An antibody Fv against an anti-sigma factor antagonist

The binder covers a patch of helix and loop on an anti-sigma factor antagonist from Chloroflexota, where acidic side chains lie among hydrophobic ones and stretches of exposed backbone. All structures and binding outcomes described here come from computation, not measurement.

Target sequence: MAESIVNIEVEDLKRVELVKVNGRIDSSNAAEFDNVLKEVVGRKHNVVLEMSGVDYISSAGLRAMIALLRECKKHKGNVRLANPSERVVEVLALAGLDSLFDVYDSEAAAVGSF

Starting Fv: VH: QVQLQESGPGLVKPSETLSLTCTVSGFTSTANLDHWVRQAPGKGLEWLGVIFRSGIANYNTPFTSRLTISVDTSKNQFSLKLSSVTAADTAVYYCARTFGNSFVHWGQGTLVTVSS VL: EIVLTQSPDFQSVTPKEKVTITCRASQSVLDVFHWYQQKPDQSPKLLIKHASTLQSGIPSRFSGSGSGTDFTLTINSLEAEDAATYYCQQNLFGIRTFGQGTKLEIK

Co-folded model of the target and the binder:
């Protein structure tokens, strides 16, 4: 059954994978989110996550983001957050994980950082 | 442009409560978090804690029993209360704002002296 | 608690010299590590974020390097205006700690 509460768009740029996520990442779709990120990191190790539209993220969603970061760092790449929502910022900060991600005010700024 | 300004009494008696307010003006990003940091005279910087717009706060371990940080979003203010103060709490108190995980804006700081 | 230990505590420096300040963390902080400059009677100012990324508006004579436990701030050609106290800072796992500071003075 398709989950209409999350939308994940991927743009494969020259040096960067841009991933835009909107909606809610919960137990019903966290595996799909993780699979998209695994496919992304298989192409490039410089990734921008645009999460301005994410209004909920589960622990499984957070684990997927950490797994992405670990794989990117292993290959001397990184993960940048563009416009993270207030909810994403709070959840990351409460988990002590906000420190792992560099944050940017726009997709363009985050992409340009690579 | 973002500006932070500390306000509150500059003199507090031992055993009483130190109370400060930070007023924030200018643009606020969803990636901003607001903090209190202090600096004893001639000493280094010491992080006290962070406040989220939800009202949840995290405190540096030595201060968990004495420190309360709160926010009033309707006034664009956040505050600090430090109870049971001693001379060791004499410091310049800064409010500061992070973007992501580094401190990008600081208030001018206000000296609070704990003395009888 | 992650303790940051800077070296040296104090250094008297000559303009145009290369100056190196080090900071050692008691355990790995990855690259979640930042440098600040504080001039007398002023608030701190961010110089370098994430170990090596120069903050917008900071002169290119400043650079940072390192990861894990050992970090270095370098001023490649000291200017008189660089006389200040420098602090390293980490915030891995949400608790922020600062080094004790390194004071640079002009000879």
């Amino acid at each position: 059954m398709a989950e209409s509460i999350v939308n994940i768009e991927v743009e494969d740029l020259k040096r960067v994978e841009l991933v835009k996520v909107n909606g809610r990442i919960d137990s019903s779709n966290a595996a799909e989110f993780d699979n998209v990120l695994k496919e992304v990191v298989g192409r490039k190790h410089n990734v921008v996550l645009e999460m301005s539209g994410v209004d909920y993220i589960s622990s499984a969603g957070l684990r997927a983001m950490i797994a992405l970061l670990r794989e990117c760092k292993k290959h001397k790449g990184n993960v940048r957050l563009a416009n993270p929502s207030e909810r994403v910022v709070e959840v990351l900060a409460l988990a002590g994980l906000d420190s792992l991600f560099d944050v940017y005010d726009s997709e363009a700024a985050a992409v340009g950082s690579f | 442009q973002v500006q932070l300004q500390e306000s509150g009494p500059g003199l507090v008696k031992p055993s009483e409560t130190l109370s400060l307010t930070c007023t924030v003006s200018g643009f606020t990003s969803t990636a901003n978090l607001d903090h209190w940091v202090r600096q004893a005279p001639g000493k280094g910087l010491e992080w006290l804690g962070v406040i989220f717009r939800s009202g949840i706060a995290n405190y540096n371990t030595p201060f968990t029993s004495r420190l309360t940080i709160s926010v009033d979003t309707s006034k664009n203010q956040f505050s600090l209360k430090l109870s049971s103060v001693t001379a060791a709490d004499t410091a310049v108190y800064y409010c500061a704002r992070t973007f992501g995980n580094s401190f990008v804006h600081w208030g001018q700081g206000t000296l609070v002296t704990v003395s009888s | 608690e992650i303790v940051l230990t800077q070296s040296p505590d104090f250094q008297s420096v000559t303009p145009k010299e290369k100056v190196t300040i080090t900071c050692r963390a008691s355990q790995s902080v990855l690259d979640v590590f930042h440098w600040y400059q504080q001039k007398p009677d002023q608030s701190p100012k961010l110089l370098i974020k994430h170990a090596s990324t120069l903050q917008s508006g900071i002169p290119s004579r400043f650079s940072g390097s390192g990861s894990g436990t050992d970090f270095t701030l370098t001023i490649n050609s000291l200017e008189a205006e660089d006389a200040a106290t420098y602090y390293c800072q980490q915030n891995l796992f949400g608790i922020r700690t600062f080094g004790q500071g390194t004071k640079l003075e002009i000879k």

Numbering is sequential along each chain and follows no antibody scheme. Binder residues are marked heavy or light, and unmarked residues belong to the target. Each variant is made from and compared with the reference, the best design so far, beginning with the starting Fv.

Variant 1. Heavy R53E replaces a CDR-H2 arginine that lies against Glu86 and forms a salt bridge with it. The swap is predicted to weaken binding greatly. The complex can no longer be modelled reliably, probably because reversing the charge turns an attraction to Glu86 into repulsion.

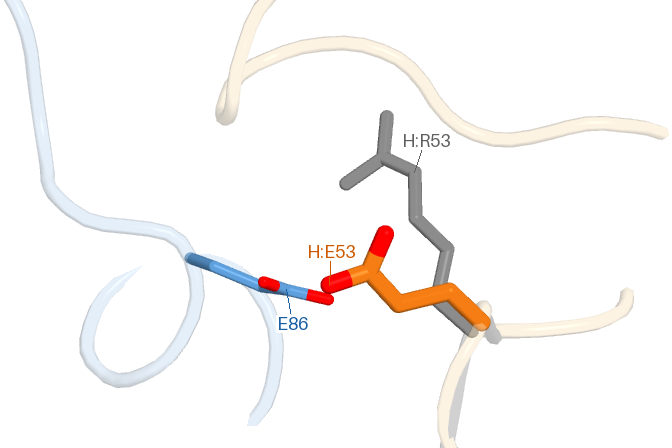
Heavy R53E overlaid on the reference pose beside Glu86, with the old side chain gray, the new one orange and the target blue. Only one of the repeated predictions is pictured each time, with dashes for its possible hydrogen bonds; some don't hold up in repeat predictions, and the text doesn't count them.

Variant 2. In CDR-H1, heavy T30S changes a threonine that hydrogen-bonds to the Pro84 backbone and rests against Ser85 and Glu86. Binding is predicted to strengthen, and this variant becomes the reference. Serine keeps the same contacts without the methyl group, so the contacts alone do not explain the gain.

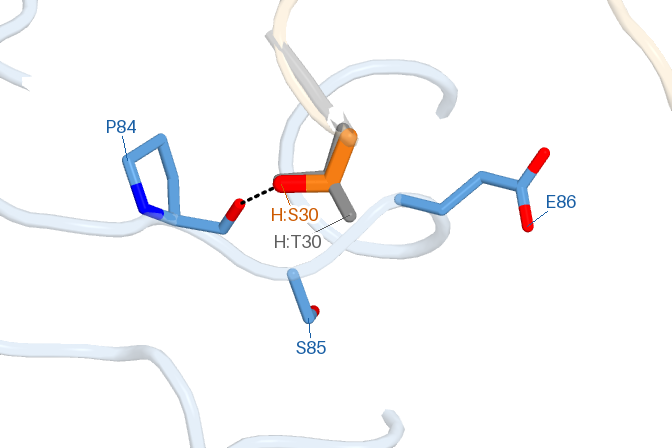
Heavy T30S beside Pro84, Ser85 and Glu86.

Variant 3. Light L92F puts an aromatic ring in place of a CDR-L3 leucine that grazes Ser99 and Leu100. Predicted binding weakens sharply. No dependable binding arrangement emerges, which suggests that the ring is hard to accommodate in this reference.

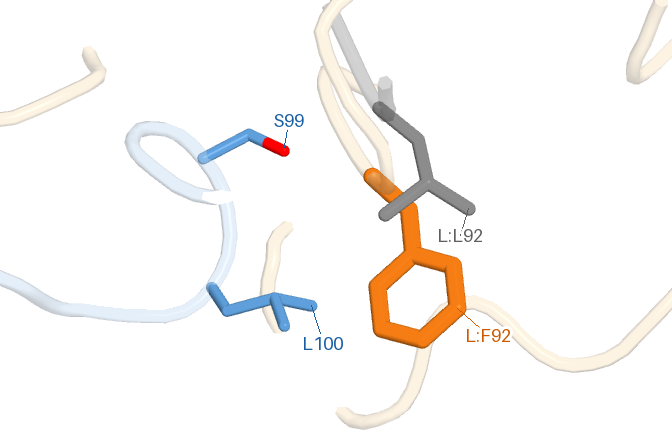
Light L92F near Ser99 and Leu100.

Variant 4. Heavy G100R adds a long, charged side chain to CDR-H3, where glycine only brushes Val103. This is predicted to weaken binding. Arginine hydrogen-bonds to the Asp98 backbone, and the Fv shifts, gaining contacts with Ala93, Gly96 and Arg63. However, heavy Ser30 loses Pro84 and Glu86, and heavy Leu33 loses Val89. The shift seems to cost more than the new contacts return.

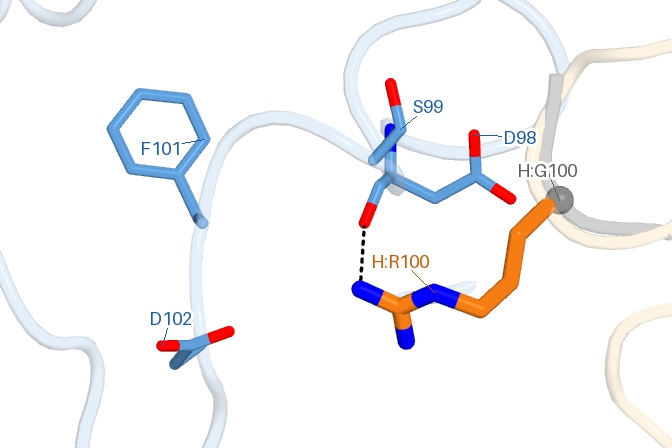
Heavy G100R near Asp98, Ser99, Phe101 and Asp102, with the reference binder overlaid on the new pose.

Variant 5. Heavy F99Q exchanges the CDR-H3 ring that lies across Val103, Tyr104 and Asp105 for a polar amide. The prediction is much weaker binding. The Fv has no reliable placement, plausibly because flexible glutamine cannot supply the broad nonpolar face that covers this loop.

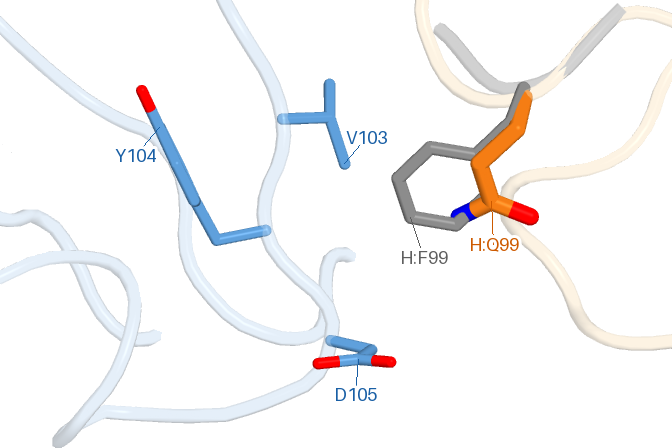
Heavy F99Q overlaid on the reference pose beside Val103, Tyr104 and Asp105.

Variant 6. Heavy N58K replaces a CDR-H2 asparagine that has no consistent contact with the target. The swap is predicted to strengthen binding and joins the reference. Lysine hydrogen-bonds to the Ala93 backbone and leans on Leu94. Its length probably helps, carrying the amino group to a backbone carbonyl while its methylene groups meet the leucine.

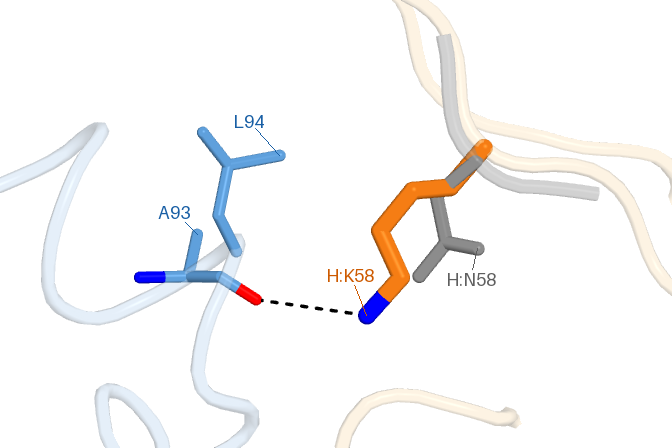
Heavy N58K beside Ala93 and Leu94.

Variant 7. In CDR-L2, light H50Y alters a histidine that touches and hydrogen-bonds to Asp102. Predicted binding strengthens, making this the reference. Tyrosine stays against Asp102 but hydrogen-bonds to the Ser99 backbone, while heavy Asn101 gains a hydrogen bond to the Asp98 backbone. These backbone bonds may account for the gain.

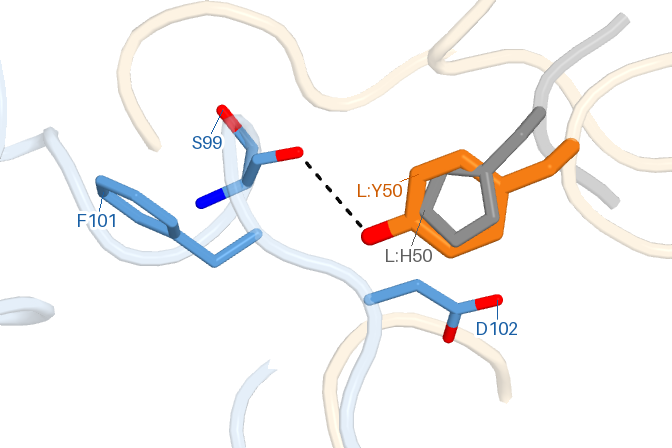
Light H50Y near Ser99, Phe101 and Asp102.

Variant 8. Heavy N101T + light F33L + light Y50H changes both chains. Heavy Asn101 bonds to the Asp98 backbone and touches Ser99, light Phe33 has no lasting target contact, and light Tyr50 meets Ser99 and Asp102. Together the swaps are predicted to strengthen binding, and all three enter the reference. Heavy Thr101 rests on Asp98, light His50 regains its hydrogen bond to Asp102, and light Leu33 stays off the target. Heavy Lys58 loses its bond to Ala93, and light Lys49 loses a salt bridge with Asp102. These contacts do not readily explain the gain, and no single swap can take the credit.

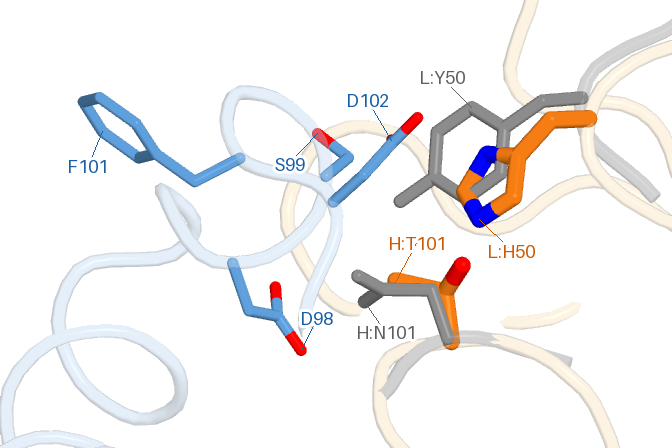
Heavy N101T + light Y50H near Asp98, Ser99, Phe101 and Asp102.

Variant 9. Heavy I56W enlarges the CDR-H2 isoleucine that sits against Leu94. Binding is predicted to weaken greatly. Tryptophan still touches Leu94, so no lost contact explains the result, although its bulky ring may fit poorly beside the helix.

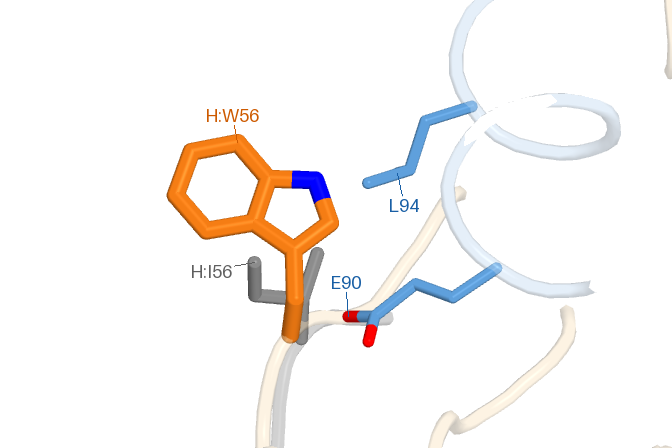
Heavy I56W beside Glu90 and Leu94.

Variant 10. Light L92F returns in the current reference, where the leucine only skims Ser99. Predicted binding is essentially unchanged, and the swap is not kept. Phenylalanine settles against Ser99, and light Asn91 gains hydrogen bonds to that residue, with no net benefit. The contrast with variant 3 suggests that tolerance of the ring depends on the swaps made in between.

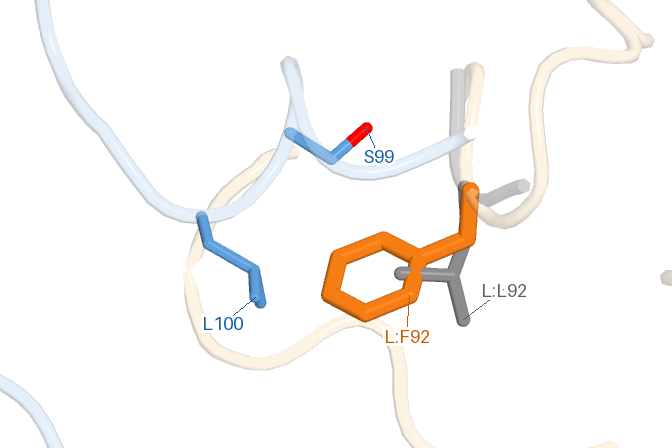
Light L92F with Ser99 and Leu100.

Variant 11. Heavy S30R + L33I + S54T alters the serine contacting Pro84, Ser85 and Glu86, the leucine against Val89, and the serine hydrogen-bonded to Glu90. The combination is predicted to weaken binding severely. Heavy Ile33 keeps Val89, and heavy Thr54 both bonds to and rests on Glu90. Heavy Arg30 trades the old contacts for a hydrogen bond to the target's Ser52 backbone. That makes arginine the likeliest cause, though its effect is not isolated.

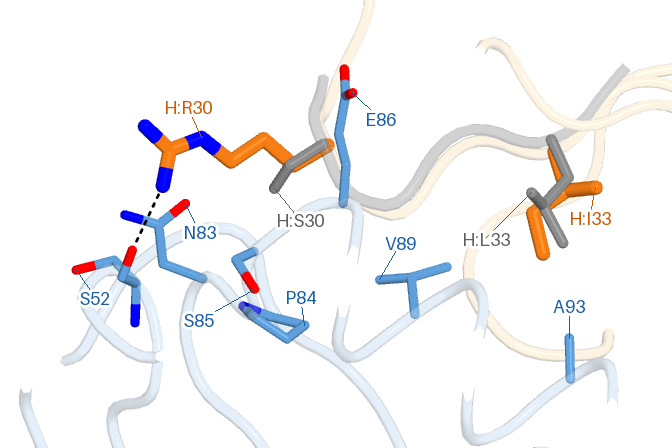
Heavy S30R + L33I with Ser52, Asn83 to Glu86, Val89 and Ala93.

Variant 12. Heavy F52R introduces a charge where a CDR-H2 ring covers Glu90, Ala93 and Leu94. Much weaker binding is predicted, with no trustworthy model of the complex. Although arginine could in principle pair with Glu90, it probably makes a poor cover for the nonpolar alanine and leucine.

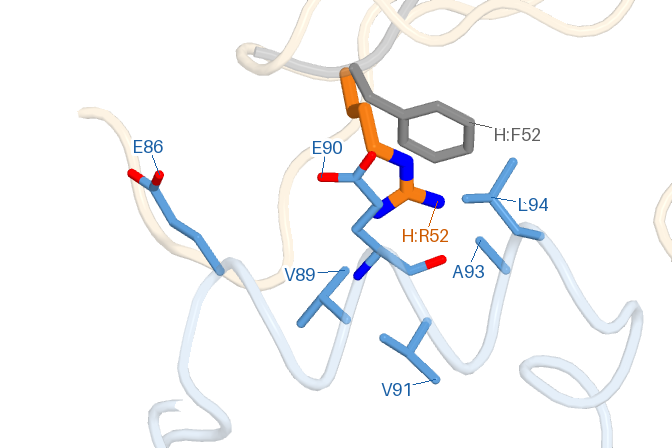
Heavy F52R overlaid on the reference pose near Glu86, Val89, Glu90, Val91, Ala93 and Leu94.

Variant 13. Heavy T101F replaces the small CDR-H3 threonine resting on Asp98. The swap is predicted to weaken binding. Yet the ring reaches Val89 and Val103 as well as Asp98, and heavy Lys58 recovers its bond to the Ala93 backbone. A large nonpolar group may shield the charged aspartate from water at a cost that outweighs the added contacts.

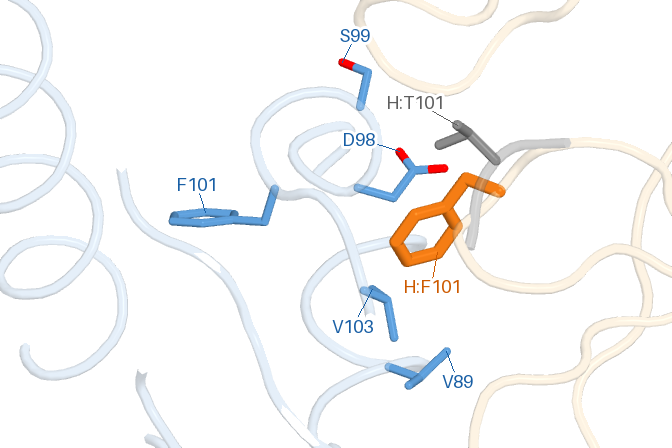
Heavy T101F among the target's Val89, Asp98, Ser99, Phe101 and Val103.

Variant 14. Heavy I56Y + light F93W + light G94M enlarges three residues. Heavy Ile56 contacts Leu94, light Phe93 brushes Gly96 and Ser99, and light Gly94 grazes Gly96 and Asp98. Predicted binding weakens greatly, and the Fv cannot be placed with any certainty. Crowding is plausible and would agree with variant 9, but the three effects cannot be separated.

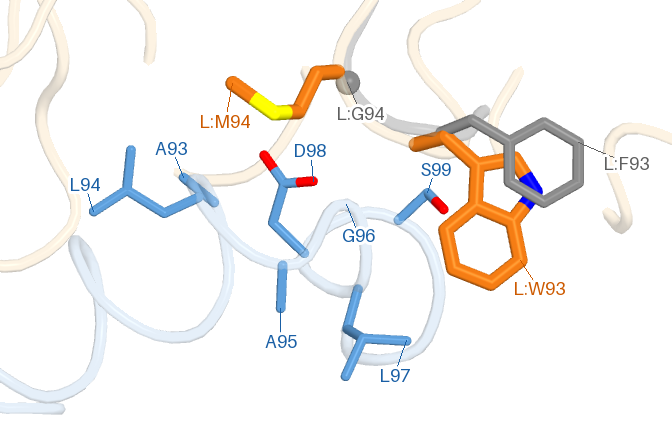
Light F93W + G94M overlaid on the reference pose beside Ala93 to Ser99.

Variant 15. Heavy T101L puts an aliphatic side chain in place of the threonine against Asp98. This swap is predicted to weaken binding. Leucine touches both Asp98 and Ser99, but like phenylalanine it adds bulk and removes a hydroxyl, suggesting that a smaller, polar residue suits this spot.

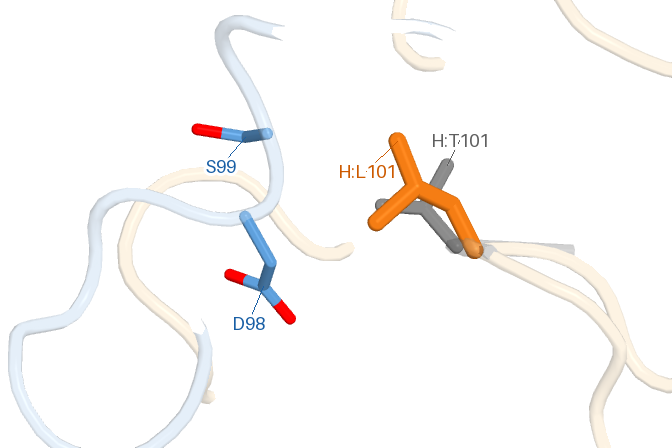
Heavy T101L beside Asp98 and Ser99.

Variant 16. Heavy F99V substitutes a small hydrophobic residue for the ring on Val103, Tyr104 and Asp105. Binding is predicted to weaken sharply, and no convincing complex results. Since valine and glutamine both fare badly, the size and flat shape of phenylalanine probably matter, beyond hydrophobicity alone.

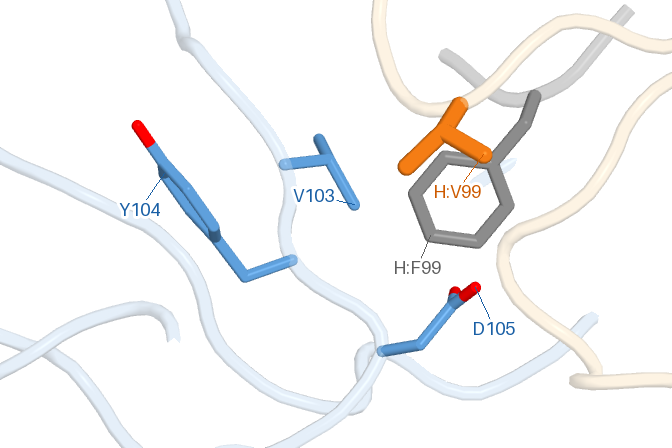
Heavy F99V beside Val103, Tyr104 and Asp105.

The best design overall is variant 8, which differs from the start by heavy T30S + N58K + N101T and light F33L. It is predicted to bind far more strongly than the starting Fv, and its interface is modelled with confidence.

Final Fv: VH: QVQLQESGPGLVKPSETLSLTCTVSGFTSSANLDHWVRQAPGKGLEWLGVIFRSGIAKYNTPFTSRLTISVDTSKNQFSLKLSSVTAADTAVYYCARTFGTSFVHWGQGTLVTVSS VL: EIVLTQSPDFQSVTPKEKVTITCRASQSVLDVLHWYQQKPDQSPKLLIKHASTLQSGIPSRFSGSGSGTDFTLTINSLEAEDAATYYCQQNLFGIRTFGQGTKLEIK

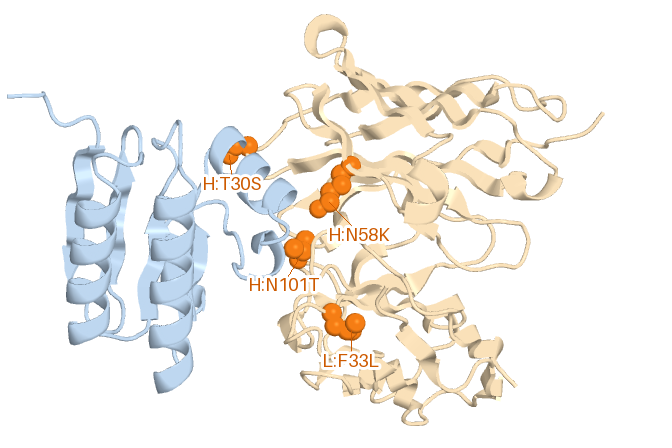
The final complex, with the target pale blue, the binder pale orange and side chains that differ from the start as orange spheres.

Along the target's helix, the predictions favor a positive heavy Arg53 opposite Glu86, a hydroxyl at heavy position 54 for Glu90, and nonpolar cover for Val89, Ala93 and Leu94 from heavy Leu33, heavy Phe52 and heavy Ile56. A small serine at heavy position 30 suits the Pro84 backbone. Lysine is preferred to asparagine at heavy position 58, although its bond to Ala93 does not persist.

From Asp98 to Asp105, the predictions favor the aromatic ring of heavy Phe99, glycine at heavy position 100 and a small polar residue at heavy position 101. In the final model, light Arg96 pairs with Asp98, light Val32 meets Ser99, and light His50 hydrogen-bonds to Asp102, at a position where tyrosine also serves.

The predictions argue against a negative charge facing Glu86, giving up the ring of heavy Phe52 or heavy Phe99, and adding bulk at heavy positions 56, 100 or 101. On this surface they favor side chains that fit the existing pose over larger ones that simply touch more of the target.